The target was a nucleotidyltransferase domain-containing protein from a Rhodospirillaceae bacterium.

Target sequence: MSIGELTRLDTVVQVLRAHEAALQRDGVRHVDVFGSLARGSADVRSDVDLCVELDPAARAKGFAQVGQIEDLRAQLRAIVGAPVDLVVAPVSKPDLRRHIDEDAVRAF

Starting minibinder: MTPEEALEKIKEILSEYEEDSLDKAFEILEEFMEENNIDPELRELLKEARESEESRKYFAGFLRLAAQNYPDFSDIFKKLAKQVEKKQ

In silico complex, binder last:
């Protein structure tokens, strides 16, 4: 099956993959796209919902988590070129984990 | 207070160009979290963010962490984070 044009989802996935090596050097193991973009219901200017899995050694603990999340969101926003809503795995709340798992498209 | 009331108060305070606007926003969010019995660990992180030298950055980061941990309030927390991020 061929796809005639890149979607916004395909474009976001491609740019994330293009930065895979840099993100992995910073401790990012995986990035998934989820939410309205992954479902195909996002408009052109919708925020991009991303779920990131970090290497265990790279995951901050306690208060350092707060800074890590904002730094990573800003980095991903710069890569994607649009506002990013970030979730860092593992997701402990069952409802949020299920929501992500239902929609997720693995960028890498 | 209700989530919508907390959001509106914080938005009004952050629209002001006053030196203590961010500190007032922390105070309202702390009150909201106490009234709604939010996880004590998250409430402690908010207090640490308030006391940090980069309190605006850590306020935004906290709000996104809270959105992840409390899906019922996720939209509110995300909207507040975006508001905090717009203030330079």
């Amino acid at each position: 099956m061929s796809i005639g044009e890149l979607t916004r989802l395909d474009t976001v996935v491609q740019v994330l993959r293009a930065h895979e090596a840099a993100l992995q050097r910073d401790g990012v193991r995986h990035v998934d796209v989820f939410g309205s973009l992954a479902r195909g219901s996002a408009d052109v200017r919708s925020d991009v919902d991303l779920c990131v899995e970090l290497d265990p050694a790279a995951r901050a603990k306690g208060f350092a988590q707060v800074g890590q999340i904002e730094d990573l969101r800003a980095q991903l926003r710069a890569i994607v070129g649009a506002p990013v809503d970030l979730v860092v795995a593992p997701v402990s709340k069952p409802d949020l984990r299920r929501h992500i798992d239902e929609d997720a498209v693995r960028a890498f | 207070m209700t989530p919508e009331e907390a959001l509106e108060k914080i938005k009004e305070i952050l629209s002001e160009y006053e030196e203590d606007s961010l500190d007032k926003a922390f105070e309202i969010l702390e009150e909201f979290m106490e009234e709604n019995n939010i996880d004590p660990e998250l409430r402690e992180l908010l207090k640490e963010a308030r006391e940090s030298e980069e309190s605006r950055k850590y306020f935004a980061g906290f709000l996104r962490l809270a959105a992840q941990n409390y899906p019922d309030f996720s939209d509110i927390f995300k909207k507040l984070a975006k508001q905090v991020e717009k203030k330079q």

Every structure and binding effect here was computed; nothing was measured.

We began with two changes in the binder's fourth helix, K to Q at position 57 and A to K at position 60. On this prediction, the pair would make binding weaker. In the parent, K57 formed a salt bridge with the target's D71, and A60 just grazed the target's E70. The variant could not be placed reliably, so losing that bridge was only a plausible explanation. We kept the starting design.

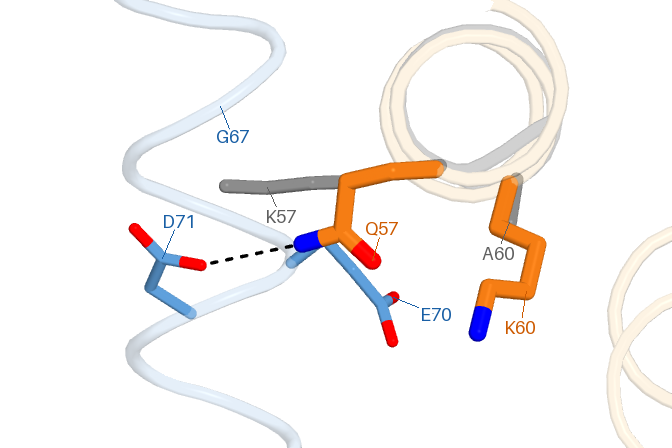
K to Q at position 57 and A to K at position 60, with old side chains gray, new ones orange, and target G67, E70 and D71 blue. In every panel, a dashed line is a polar contact in that particular model; the discussion ignores those that don't recur across predictions.

Next, in the same helix, came A to E at position 60 and Q to N at position 68. Engagement with the target likely faded. The binder's Q68 had rested against target V87 and hydrogen-bonded to the backbone of V88. No dependable complex emerged, but the shorter asparagine may have fallen short of that backbone, and the new glutamate may have repelled target E70.

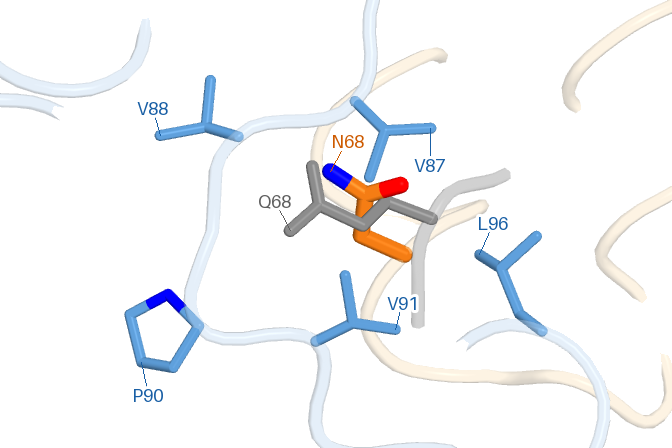
Q to N at position 68, beside target V87, V88 and P90.

With A to W at position 49 and L to F at position 65, the binder was predicted to grip less tightly. Its A49, in the third helix, had sat against target F63, and its L65, in the fourth, against target I69. Both changes added bulk, but without a trustworthy structure, neither could be singled out.

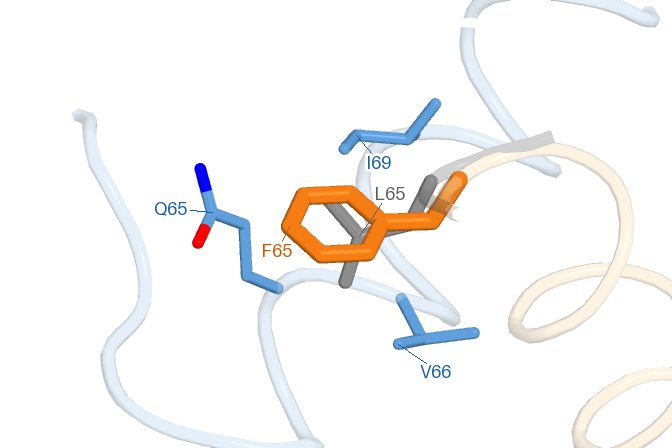
L to F at position 65, near target Q65, V66 and I69.

For E to P at position 48 with K to A at position 57, the computation gave weaker binding. The variant's placement was uncertain. Proline may have disturbed the third helix where it met target F63, and alanine could not supply lysine's salt bridge to target D71. The starting design was still the parent.

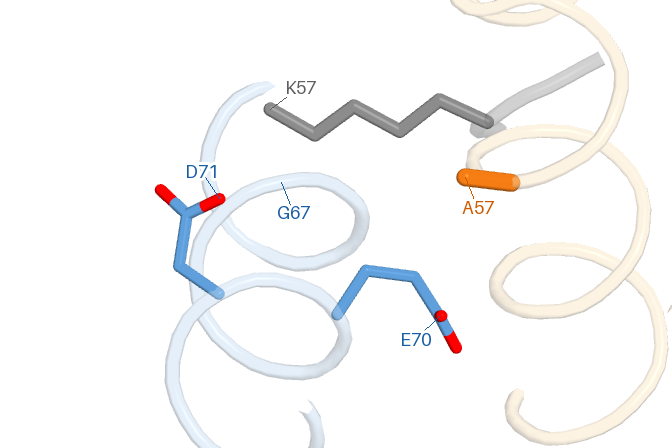
K to A at position 57, with target G67, E70 and D71.

Then came R to Q at position 64 and E to A at position 85, in the fourth and fifth helices. What they did, basically, was boost predicted binding. The binder's R64 had bridged to target D85, but also held a positive charge beside target R73. Neutral glutamine lay against the target's I69 and R73 and hydrogen-bonded to its E70. Alanine at 85 likewise gave up both an attraction, to target R73, and a repulsion, from target E70. Elsewhere, binder S52, K57 and A60 gained packing. Relief of repulsion may have helped, though neither change was tested alone. This became the parent.

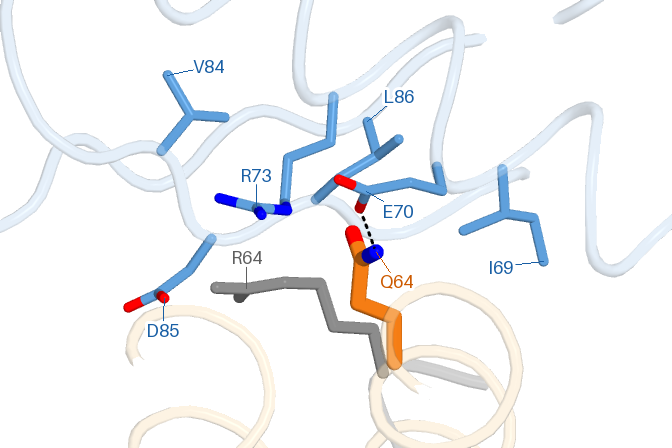
R to Q at position 64, among target I69, E70, R73 and D85.

The next step combined L to F at position 45, Y to F at position 58 and G to A at position 61. By this prediction, binding would be far weaker. The binder's L45 and Y58, from the third and fourth helices, had both leaned on target F63 and V66, while its G61 skimmed the same target helix. Extra bulk may have crowded that fit, but there was no reliable structure to check.

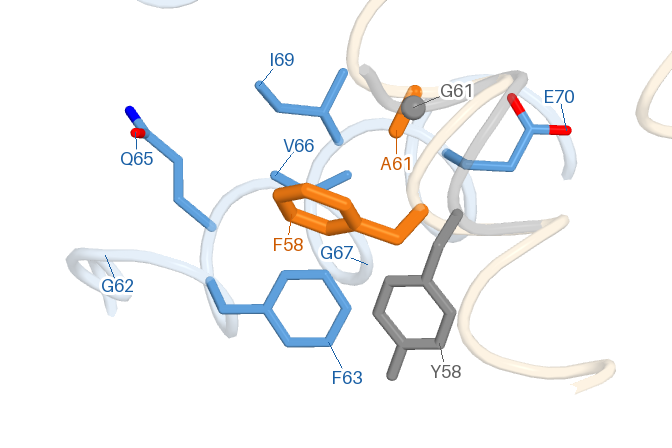
Y to F at position 58 and G to A at position 61, overlaid on the parent's pose near target F63, V66 and I69.

With L to H at position 45 and Q to E at position 64, engagement likely fell sharply. The model found no convincing arrangement. Histidine was probably a poor partner for the target's hydrophobic F63 and V66, and glutamate would have turned a hydrogen-bond donor to target E70 into a like charge.

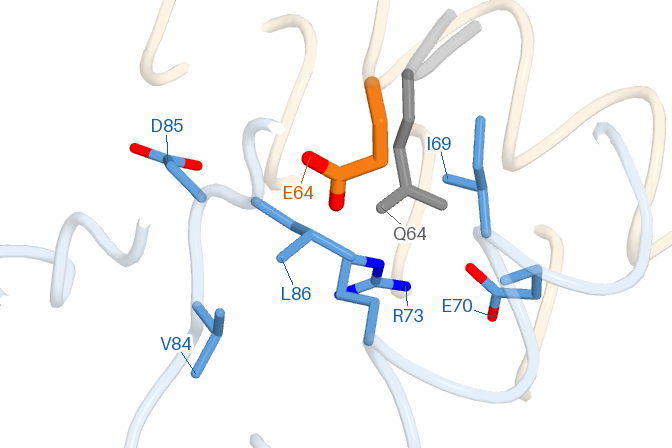
Q to E at position 64, overlaid on the parent's pose near target E70, R73 and D85.

The form carrying L to A at position 45, K to Y at position 57 and A to M at position 60 was expected to grip far less tightly. Its position was unresolved. On chemical grounds, it offered less hydrophobic surface to target F63 and V66, no charge for target D71, and more bulk against target E70.

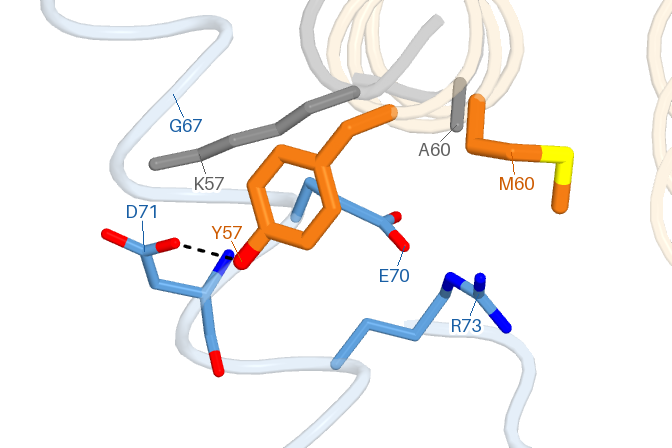
K to Y at position 57 and A to M at position 60, facing target E70, D71 and R73.

For S to V at position 52 with Y to L at position 58, the computed result was much weaker binding. The binder's S52, in a loop, had touched target F63, and its Y58 had spanned target F63, V66 and G67. Leucine perhaps could not replace that broad ring, although the new contacts could not be established.

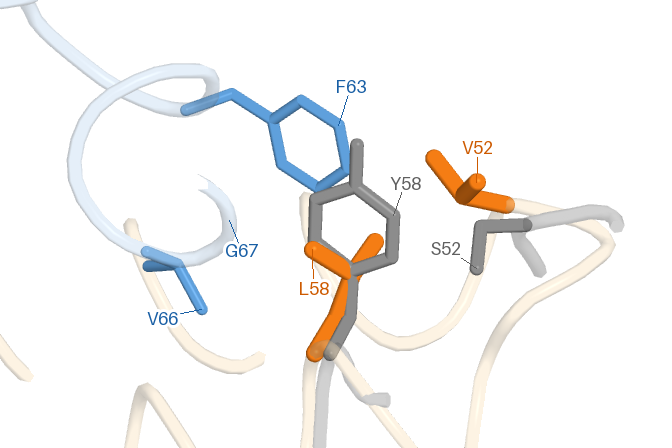
Y to L at position 58 and S to V at position 52, around target F63, V66 and G67.

Then we had P to Y at position 71, in a loop, and K to R at position 82, in the fifth helix. Basically, they cut predicted binding severely. The proline had rested on target K93, and the lysine had bridged to target D47 and D85. Arginine kept the charge, so shape at either site may have mattered, but no credible complex was available. The parent still carried only the changes to Q64 and A85.

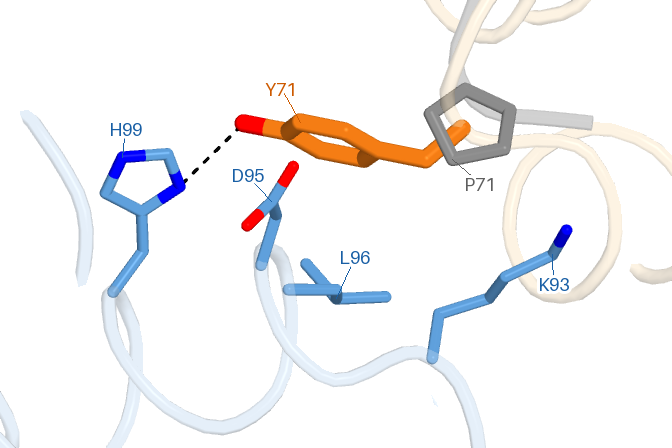
P to Y at position 71, near target K93, D95 and L96.

Next were S to Q at position 52 and A to E at position 85. On this prediction, they would make binding stronger. The binder's Q52 kept the contact with target F63. Its restored E85 formed salt bridges with target R73 and now also R77, an acid plausibly well suited to that basic patch. Meanwhile, binder Q64 moved its hydrogen bond from target E70 to the backbone of L86. Both changes were carried forward, sharing the credit.

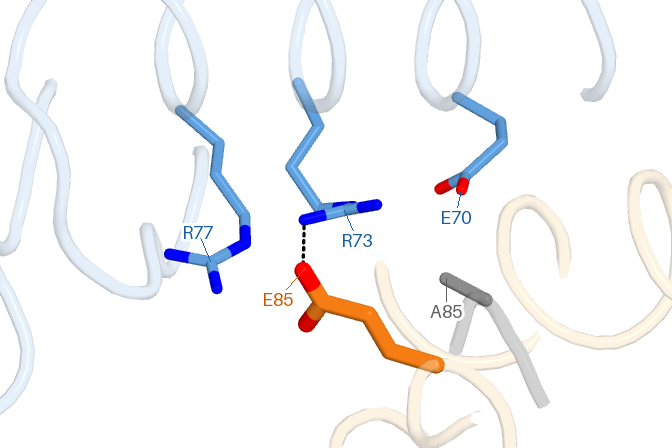
A to E at position 85, with target E70, R73 and R77.

After E to F at position 48 and P to I at position 71, engagement likely dropped steeply. The old side chains had lain against target F63 and K93, respectively. Those contacts did not explain the loss, and the variant had no well-defined placement.

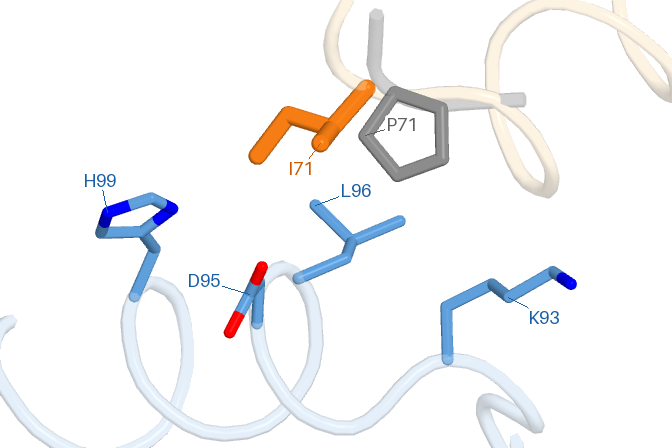
P to I at position 71, near target K93, D95 and L96.

With N to P at position 69 and E to D at position 85, the modelled grip was far looser. The binder's N69 had only brushed target S92 and K93, but proline could have distorted the end of the fourth helix. The shorter aspartate might not have reached target R73 and R77. Without a firm structure, both ideas remained conjecture.

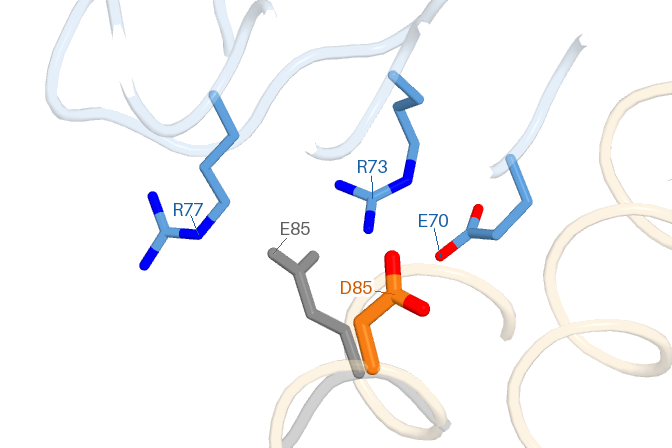
E to D at position 85, overlaid on the parent's pose beside target E70, R73 and R77.

For E to D at position 48 with A to Y at position 60, the computation returned far weaker binding. Here we could inspect the complex. Aspartate still met target F63, and tyrosine reached target R73 as well as E70. But binder Q64 lost its hydrogen bond to target L86, and binder K78 left target D85. The large ring may have nudged the helices out of place.

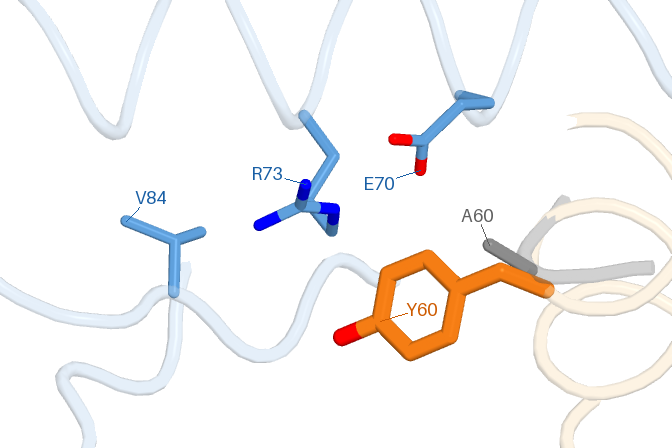
A to Y at position 60, beside target E70, R73 and V84.

Another step paired E to R at position 34 with L to F at position 65. What it did, in essence, was raise predicted binding. The binder's R34, in the second helix, made no lasting contact, while its F65 lay against target Q65 and V66 instead of I69. Binder Q64 switched its hydrogen bond back to target E70, binder E85 settled against target R73, and binder K78 lost target D85. Phenylalanine could evidently fit, casting some suspicion on the earlier tryptophan at 49, though the parent had differed then. Both changes were kept.

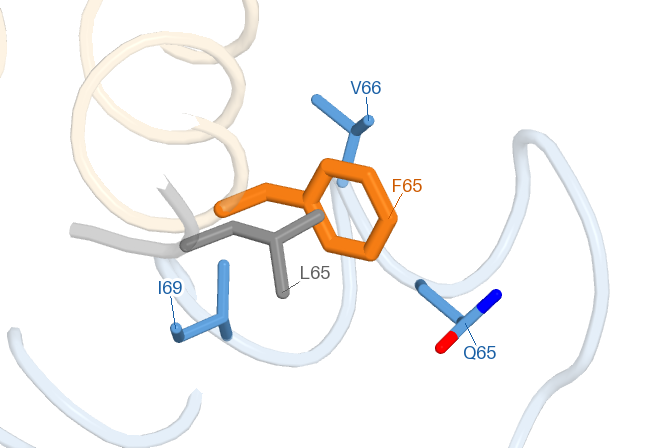
L to F at position 65, facing target Q65, V66 and I69.

Then came G to A at position 61 and Q to F at position 64. As predicted here, they would make binding far weaker. Alanine pressed against target E70, while phenylalanine kept target R73 but lost I69 and the hydrogen bond to E70. The binder's K57 also lost its bridge to target D71, and its Y58 left target G67, suggesting that added bulk had displaced the fourth helix.

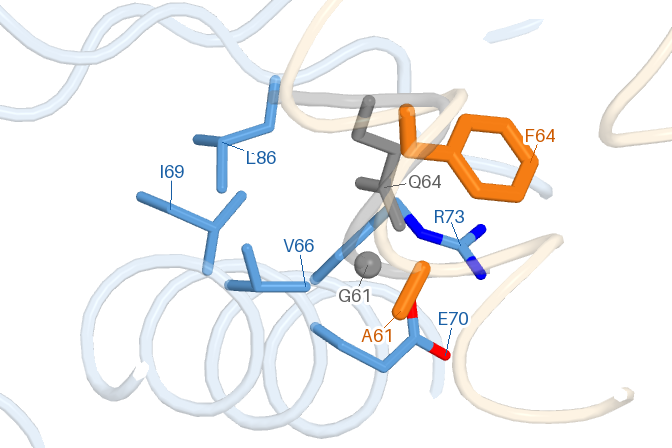
Q to F at position 64 and G to A at position 61, among target I69, E70 and R73.

With E to Y at position 41, F to Y at position 65 and P to D at position 71, engagement likely intensified. The binder's Y41, in the third helix, made new, glancing contact with target G62 and F63. Its Y65 kept target Q65 but not V66, and its D71 only grazed target K93. Elsewhere, the backbone of binder A67 gained a hydrogen bond to that lysine and binder K57 regained target G67, though binder E85 lost some packing with target R77. A small resettling may explain the gain. All three changes entered the parent.

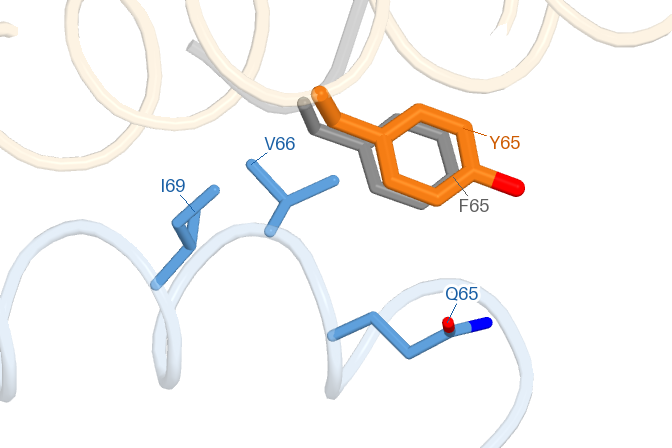
F to Y at position 65, beside target Q65, V66 and I69.

The form with Y to F at position 41 and A to P at position 67 was predicted to hold on far less tightly. No clear binding arrangement emerged. Phenylalanine removed a hydroxyl near target G62 and F63, while proline may have bent the fourth helix where its backbone bonded to target K93. The parent stayed.

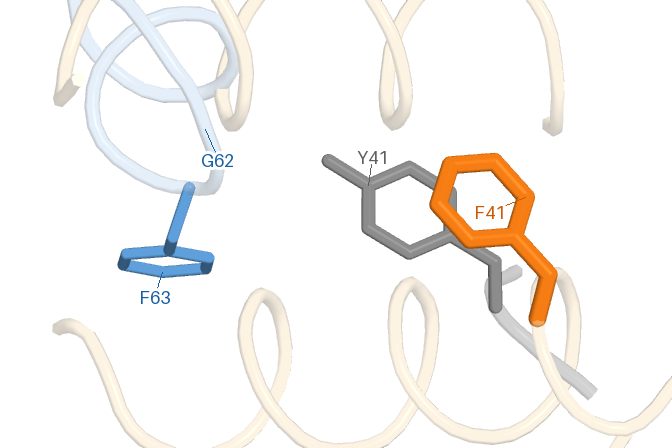
Y to F at position 41, overlaid on the parent's pose near target G62 and F63.

That parent was the best design overall, predicted to bind far better than the start, with a confidently modelled interface. Its new residues were R34, Y41, Q52, Q64, Y65 and D71.

Final sequence: MTPEEALEKIKEILSEYEEDSLDKAFEILEEFMRENNIDPYLRELLKEAREQEESRKYFAGFLQYAAQNYDDFSDIFKKLAKQVEKKQ

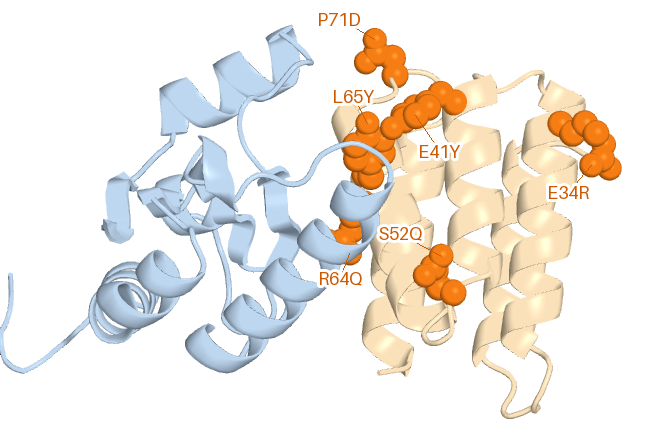
The whole final complex, with the target pale blue, the binder pale orange, and side chains differing from the start as orange spheres.

So what did this target want? The predictions favored surrounding its F63 with the binder's L45, E48, A49, Q52 and aromatic Y58. Along the binder's fourth helix, they favored lysine at 57 for target D71, small residues at 60 and 61, a neutral hydrogen-bond donor at 64 for target E70, an aromatic ring at 65 against target Q65, and glutamine at 68 for the backbone of target V88. In the fifth helix, they favored lysine at 82 for target D47 and glutamate at 85 for target R73 and R77.

They disfavored variants with proline in the contacting helices, added bulk at 60 or 61, a charge at 64, or shortened side chains at 68 or 85. Because the changes always came in combination, each of those preferences remained an inference.